An isoleucine on a short helix, directly after a serine, was the landmark of this site on the target, an aryl carrier domain from Corynebacterium.

Target sequence: MTYQQSIILHFLSDLFDDEVQPGDNFIDLGGNSITALALEEQLAQKGIQVSINEILSEPIGEWGKRDA

Starting binder, a 93-residue minibinder: SKLSKKESDKLRKEINKVLAKFLPVFLKEIRKNLKEVLKENGGNLSPKNIKEFVKSAEKIKKKYRKPFLKELKKLVKKGADEKDIDRAIRIMF

Backbone model:
Amino acid sequence: MTYQQSIILHFLSDLFDDEVQPGDNFIDLGGNSITALALEEQLAQKGIQVSINEILSEPIGEWGKRDA
Amino acid sequence: SKLSKKESDKLRKEINKVLAKFLPVFLKEIRKNLKEVLKENGGNLSPKNIKEFVKSAEKIKKKYRKPFLKELKKLVKKGADEKDIDRAIRIMF
């Protein structure tokens, strides 16, 4: 688990008030496109680049790997 | 009376086509709304102004909800899986 991945997982666990795993999907946890756009911006403000398409479609553990 | 795997996969693809039709335009409007909220709050995104953003998006949701659900209803009538339909609605809203 990378340092960035641990930051993302911790942030999401606080957001959903539940333990979030790398295999989880943002939509299945209760997210939607509106909260995904907010999350994209929140992560960008922390220096973490994760696209809206990754948030909506990829398991959380896969976020940020494509455009390193 | 039961749908084959092939027929079910086709209906799942049809659901994704409805999403592909609506989601980009919906996201464009929601992004514009987010940029306005950020400008009003000095460029920072806090839990409070995220809540403001989500709340202010309600007018945009109302604009797209009825036409989006109308398209999905056509697929439900063809036998589309309700779990796949529910997921599509959650992705948008």

All structures and binding outcomes here were computed, and none was checked by experiment. Each candidate was compared with the parent sequence, the best design up to that point, and every edit was in the binder.

The first candidate had proline in place of Leu23, lysine in place of Arg31 and leucine in place of Phe53. Leu23 had grazed the target's Ser33 and Leu56, Arg31 had met its Leu37 and Glu40, and Phe53 its Ile34 and Ala38. Introducing these edits sharply lowered predicted binding. No reliable pose emerged; proline may have disrupted helix 1, though it was not tested alone.

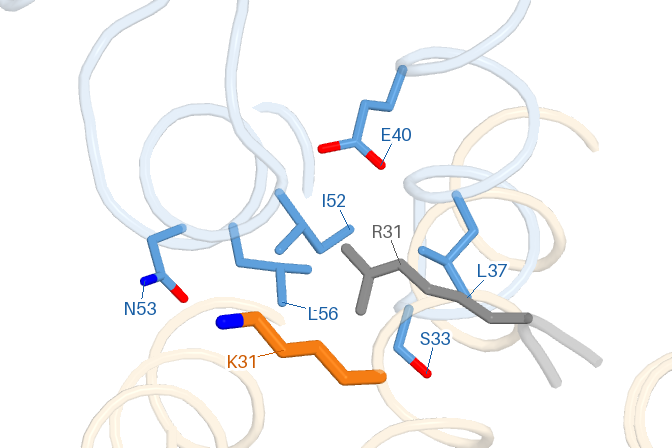
Lysine (orange) in place of Arg31 (gray), overlaid on the earlier pose, with target residues including Leu37 and Glu40 in blue. Each close-up shows one of several predicted models, with close polar atoms joined by dashes; a bond that most other predictions lack is treated as absent in the text.

Next came isoleucine in place of Leu19, phenylalanine in place of Val37 and aspartate in place of Glu58, all helical positions without steady target contact. Predicted binding strength grew, and this became the parent sequence. The new residues made no steady contact either, so the effect was presumably indirect. Elsewhere, binder Leu27 gained target Ser33 and binder Leu34 gained Glu41, while binder Ala57 left Ile34 and Arg90 lost its salt bridge to target Asp28.

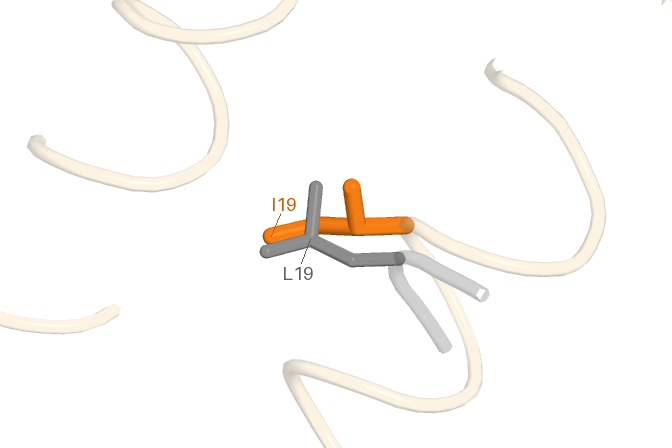
Isoleucine in place of Leu19, with no target residue close enough to draw.

Lysine in place of Glu36 reversed a helix 1 charge that had no lasting partner on the target. The modelled hold was neither tighter nor looser. Lysine found no partner either, which probably explained the tolerance.

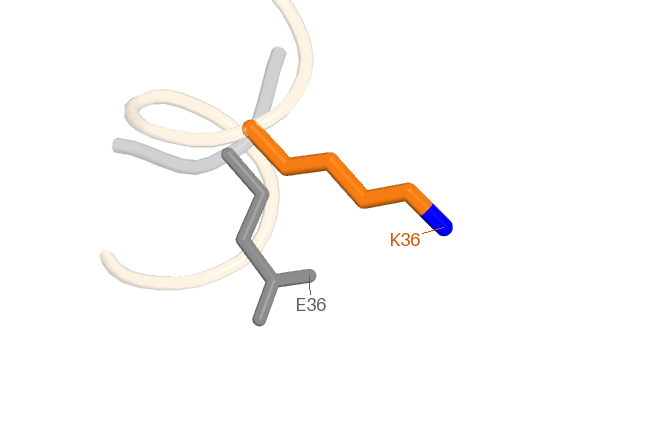
Lysine in place of Glu36, with no target residue in range.

Another candidate combined alanine in place of Gly43, valine in place of Leu45 and glutamate in place of Phe53. In the loop after helix 1, Gly43 had made a backbone hydrogen bond to target Gln45, and Leu45 had lain against Ala38, Glu41 and Gln42; Phe53 had covered target Ile34 and Ala38. As I read it, this was a large predicted loss. The hydrogen bond vanished, valine shifted toward target Phe11, and glutamate left Ile34. A charge probably suited that nonpolar patch poorly, but any of the edits could have contributed.

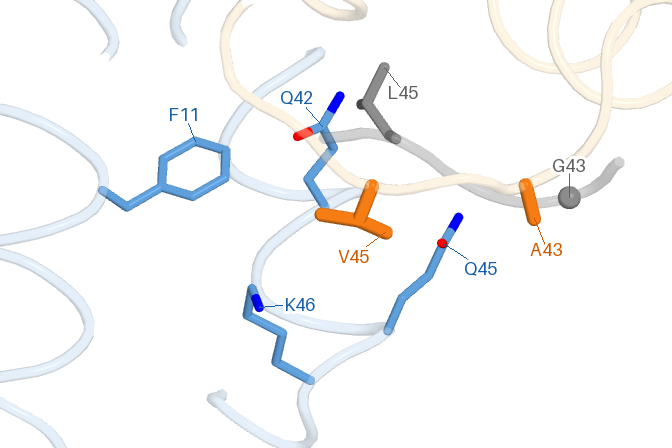
Valine in place of Leu45 and alanine in place of Gly43 near target Phe11, Gln42 and Gln45, with the old binder overlaid on the new pose.

Tyrosine in place of Phe93 altered the terminal residue, whose backbone had hydrogen-bonded to target Asn32. Predicted affinity decreased. The bond survived, so the contacts did not explain the cost of the hydroxyl.

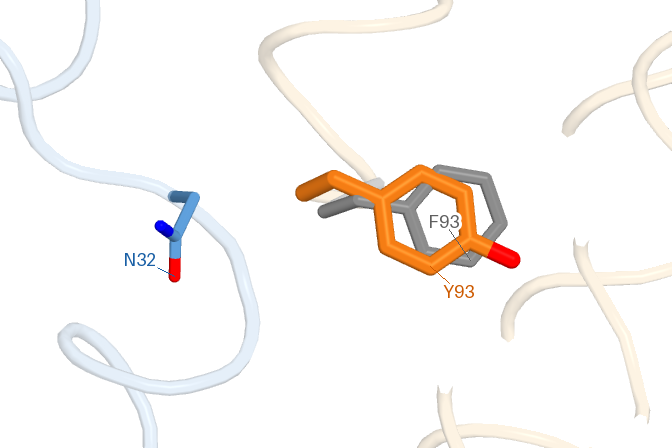
Tyrosine in place of Phe93, beside target Asn32.

Leucine in place of Ile30 reshaped a helix 1 side chain resting on target Ile34 and Leu37. Against the parent sequence, computed binding was flat. Leucine kept only Ile34, and binder Leu27 lost contacts too, but binder Leu34 picked up Leu37, perhaps compensating.

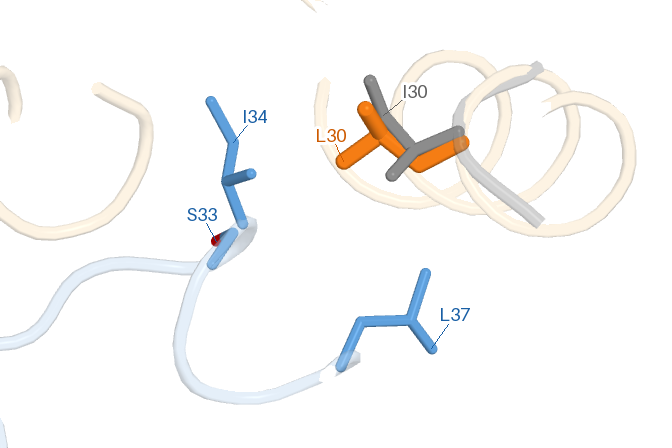
Leucine in place of Ile30, near target Ser33, Ile34 and Leu37.

Then came serine in place of Asn33, lysine in place of Leu38 and leucine in place of Phe53. Asn33 had made no steady contact, Leu38 had leaned on target Glu41, and Phe53 on Ile34 and Ala38. Introducing them left predicted binding intact. Lysine formed a salt bridge with Glu41, binder Arg31 lost its own with Glu40, and leucine still reached Ile34. Leucine at 53 was therefore unlikely to have sunk the first candidate by itself.

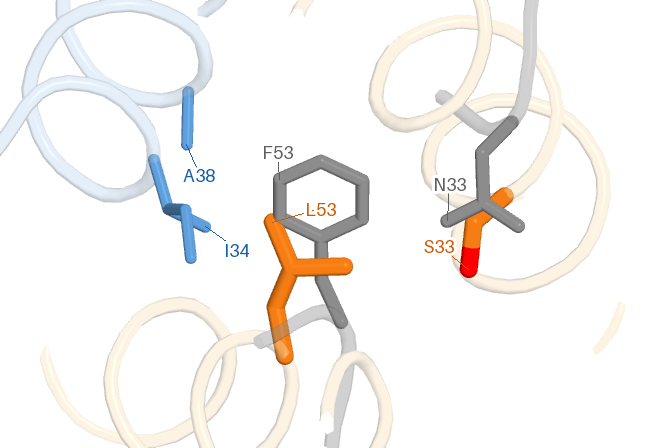
Leucine in place of Phe53 and serine in place of Asn33, with target Ile34 and Ala38.

Tyrosine in place of Phe53 added a hydroxyl to the helix 2 ring lying over target Ile34 and Ala38. Predicted binding strength persisted. Tyrosine kept both contacts and hydrogen-bonded to the Ile34 backbone, a gain perhaps offset by stripping water from the hydroxyl.

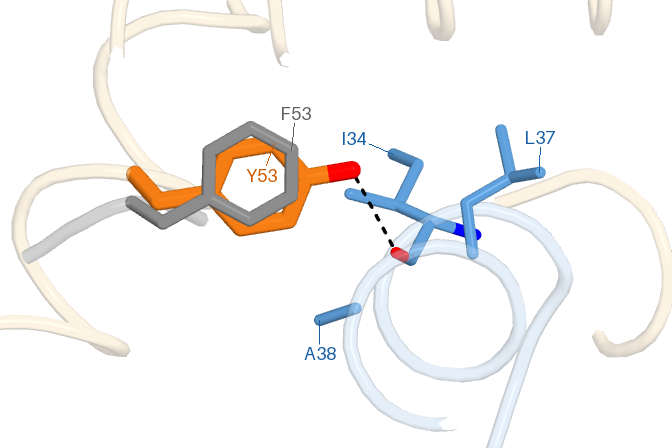
Tyrosine in place of Phe53, near target Ile34, Leu37 and Ala38.

The following candidate carried alanine in place of Leu27, lysine in place of Arg31 and alanine in place of Ile91. On the target, Leu27 had touched Ser33, Leu37 and Ile52, Arg31 had met Leu37 and Glu40, and Ile91 had met Ile27 and Ser33. The modelled hold loosened. Both new helix 1 residues retained only Leu37, and Ala91 lost one of the hydrogen bonds to Ser33. Thinner nonpolar packing was a plausible cause, though not an isolated one.

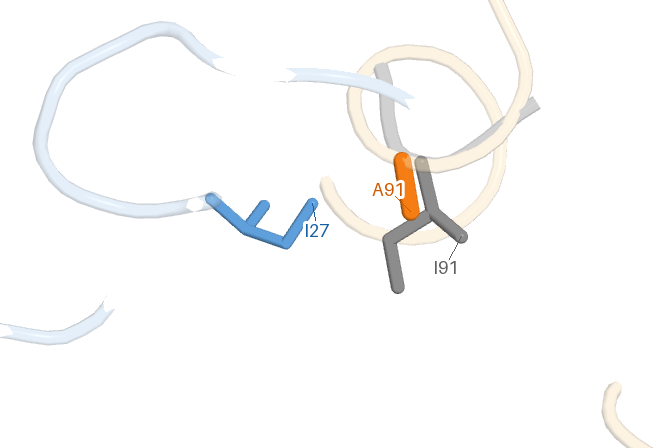
Alanine in place of Ile91, beside target Ile27.

Glutamine in place of Arg31, phenylalanine in place of Leu45 and glycine in place of Met92 arrived together. Arg31 had paired with target Glu40, Leu45 had touched Ala38, Glu41 and Gln42, and the Met92 backbone had bonded to Ser33. To my eye, the prediction was a heavy loss. Of these contacts only the salt bridge disappeared, and it had been lost harmlessly before. A poorly fitting ring or a glycine-loosened helix 3 may have mattered more.

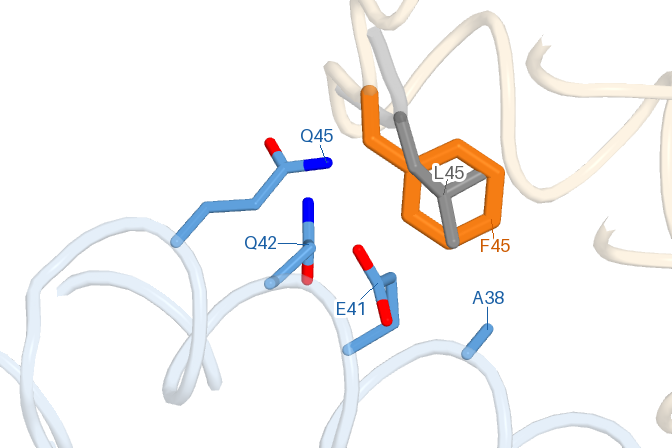
Phenylalanine in place of Leu45, among target Ala38, Glu41, Gln42 and Gln45.

Next were isoleucine in place of Leu27, arginine in place of Lys61 and tyrosine in place of Phe93. Leu27 had spanned target Ser33, Leu37 and Ile52, Lys61 had rested on Ile34, and Phe93 had bonded to Asn32. Predicted affinity fell. Isoleucine reached only Leu37, arginine just brushed Ile34, and tyrosine kept its bond. Since the tyrosine had been unfavorable alone, the other edits could not be blamed with confidence.

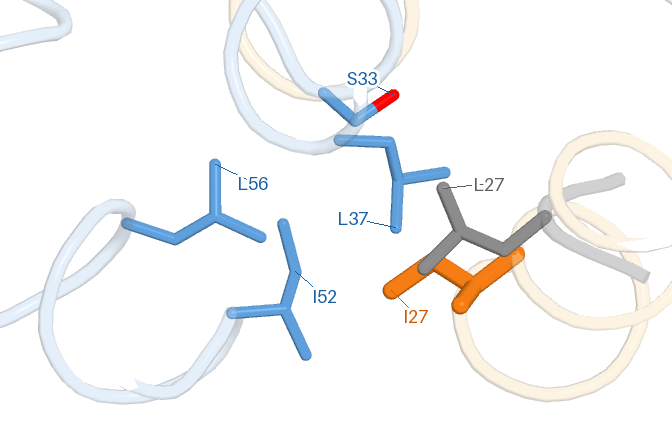
Isoleucine in place of Leu27, near target Ser33, Leu37, Ile52 and Leu56.

Leucine in place of Ile30 returned, with serine in place of Asn44 and asparagine in place of Ser46. Ile30 had contacted target Ile34 and Leu37, while the loop residues had skimmed Gln45 and Gln42, respectively. Computed binding was level with the parent sequence. Leucine again gave up Leu37, and the loop contacts stayed marginal, suggesting that these polar side chains contributed little.

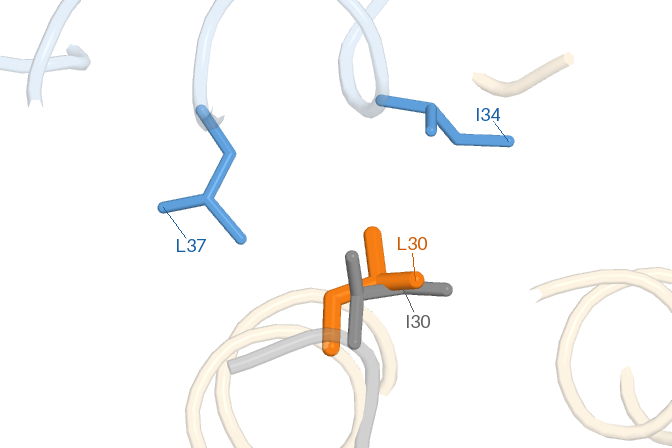
Leucine in place of Ile30, beside target Ile34 and Leu37.

Glutamine in place of Ala57 lengthened a helix 2 residue that no longer touched the target steadily. Introducing it raised predicted binding, and it was carried forward as the parent sequence. Glutamine lay against target Ile34, probably bridging with its methylenes a gap alanine could not. Binder Pro47 and Ile50 also gained target Leu15, and Ile50 gained Phe11, although these contacts had appeared in unimproved candidates too. Binder Leu45 and Phe53 let go of Ala38.

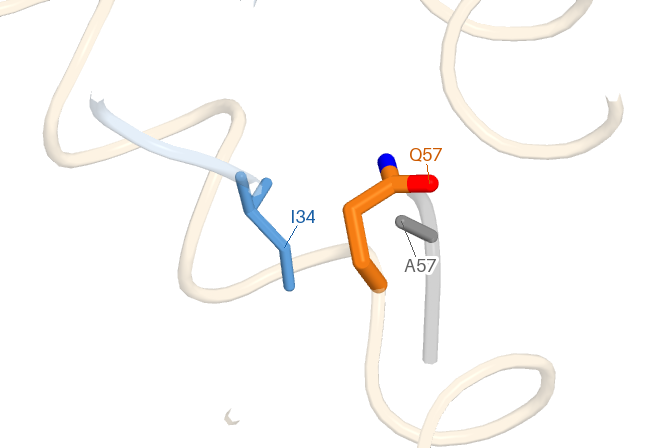
Glutamine in place of Ala57, beside target Ile34.

Aspartate in place of Leu45 put a charge where the loop had rested on target Glu41 and Gln42. Predicted binding strength shrank greatly. Aspartate formed a salt bridge with target Lys46 but lost Glu41, and binder Gly43 lost its bond to Gln45. The ion pair apparently could not replace leucine's packing, and Glu41 may have repelled the carboxylate.

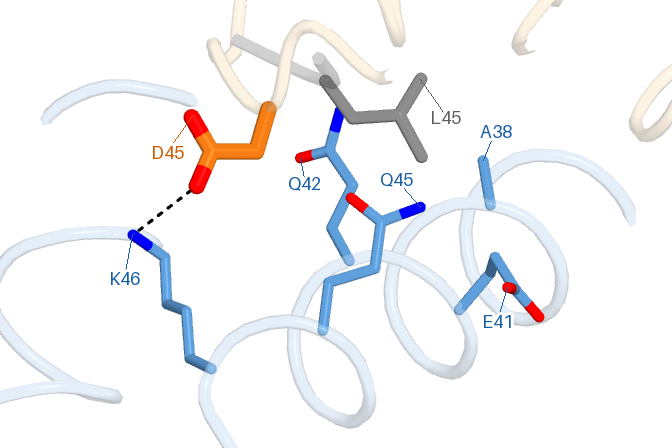
Aspartate in place of Leu45, near target Glu41, Gln42, Gln45 and Lys46.

Phenylalanine in place of Ile50 enlarged a helix 2 residue seated on target Phe11, Leu15 and Ala38. The modelled hold became looser. The ring added Thr35, Leu39 and Gln42 but lost Phe11, and binder Pro47 came away from target Phe11, Asp14 and Leu15. The extra bulk seemed to pry the start of the helix off the target.

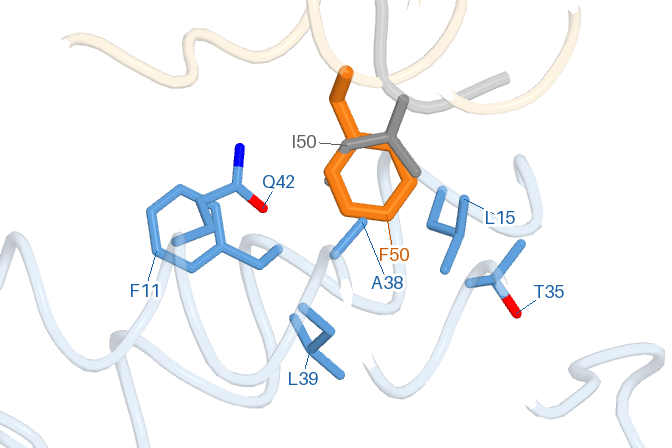
Phenylalanine in place of Ile50, among target Phe11, Leu15, Thr35, Ala38, Leu39 and Gln42.

Serine in place of Ile91 shortened a helix 3 residue that had touched target Ile27 and Leu56 and bonded, backbone to backbone, with Ser33. I read it as a non-event for predicted binding. The nonpolar contacts went but the hydrogen bond stayed, suggesting that the main chain mattered more here.

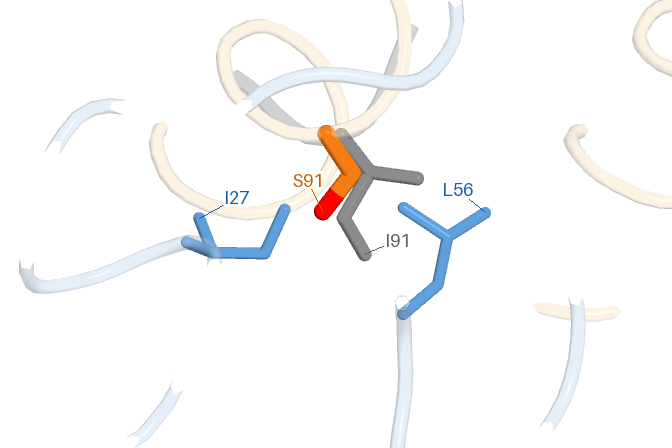
Serine in place of Ile91, near target Ile27 and Leu56.

Glycine in place of Leu45 removed the side chain lying on target Glu41 and Gln42. Predicted affinity dropped steeply. Glycine made a backbone hydrogen bond to Gln42 but none of the packing. With valine, phenylalanine and aspartate also appearing only in poor candidates, leucine's size and shape seemed to matter.

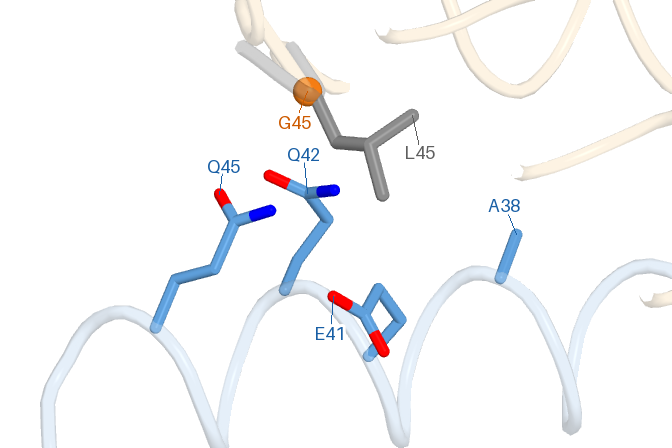
Glycine in place of Leu45, near target Ala38, Glu41, Gln42 and Gln45.

The best design thus carried Ile19, Phe37, Asp58 and Gln57. Its modelled interface was confident, and its predicted binding far better than at the start.

Final sequence: SKLSKKESDKLRKEINKVIAKFLPVFLKEIRKNLKEFLKENGGNLSPKNIKEFVKSQDKIKKKYRKPFLKELKKLVKKGADEKDIDRAIRIMF

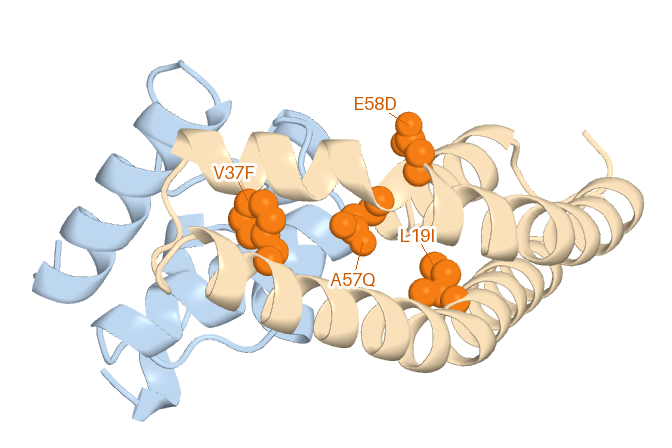
The final complex, with the target pale blue, the binder pale orange and side chains that differ from the start as orange spheres.

The predictions favored surrounding the target's Ile34 with nonpolar atoms from binder Phe26, Ile30, Phe53, Val54, Gln57 and Lys61. Position 30 accepted leucine, 53 accepted leucine or tyrosine, and 57 preferred glutamine to alanine. They also favored leucine at binder position 45 against target Glu41 and Gln42, isoleucine at 50 beside Pro47 against target Phe11 and Leu15, and, less certainly, leucine at 27 against target Leu37 and Ile52.

The binder's tail held target Asn32 and Ser33 through its backbone, with room for serine at 91. Binder Arg87 and Lys51 paired with target Asp28 and Asp17, but were never varied. The edits to avoid, on these predictions, were aspartate or glycine at 45, phenylalanine at 50 and tyrosine at 93, with proline at 23 and glutamate at 53 also suspect. A new salt bridge or hydrogen bond did not make up for losing a well-fitted leucine.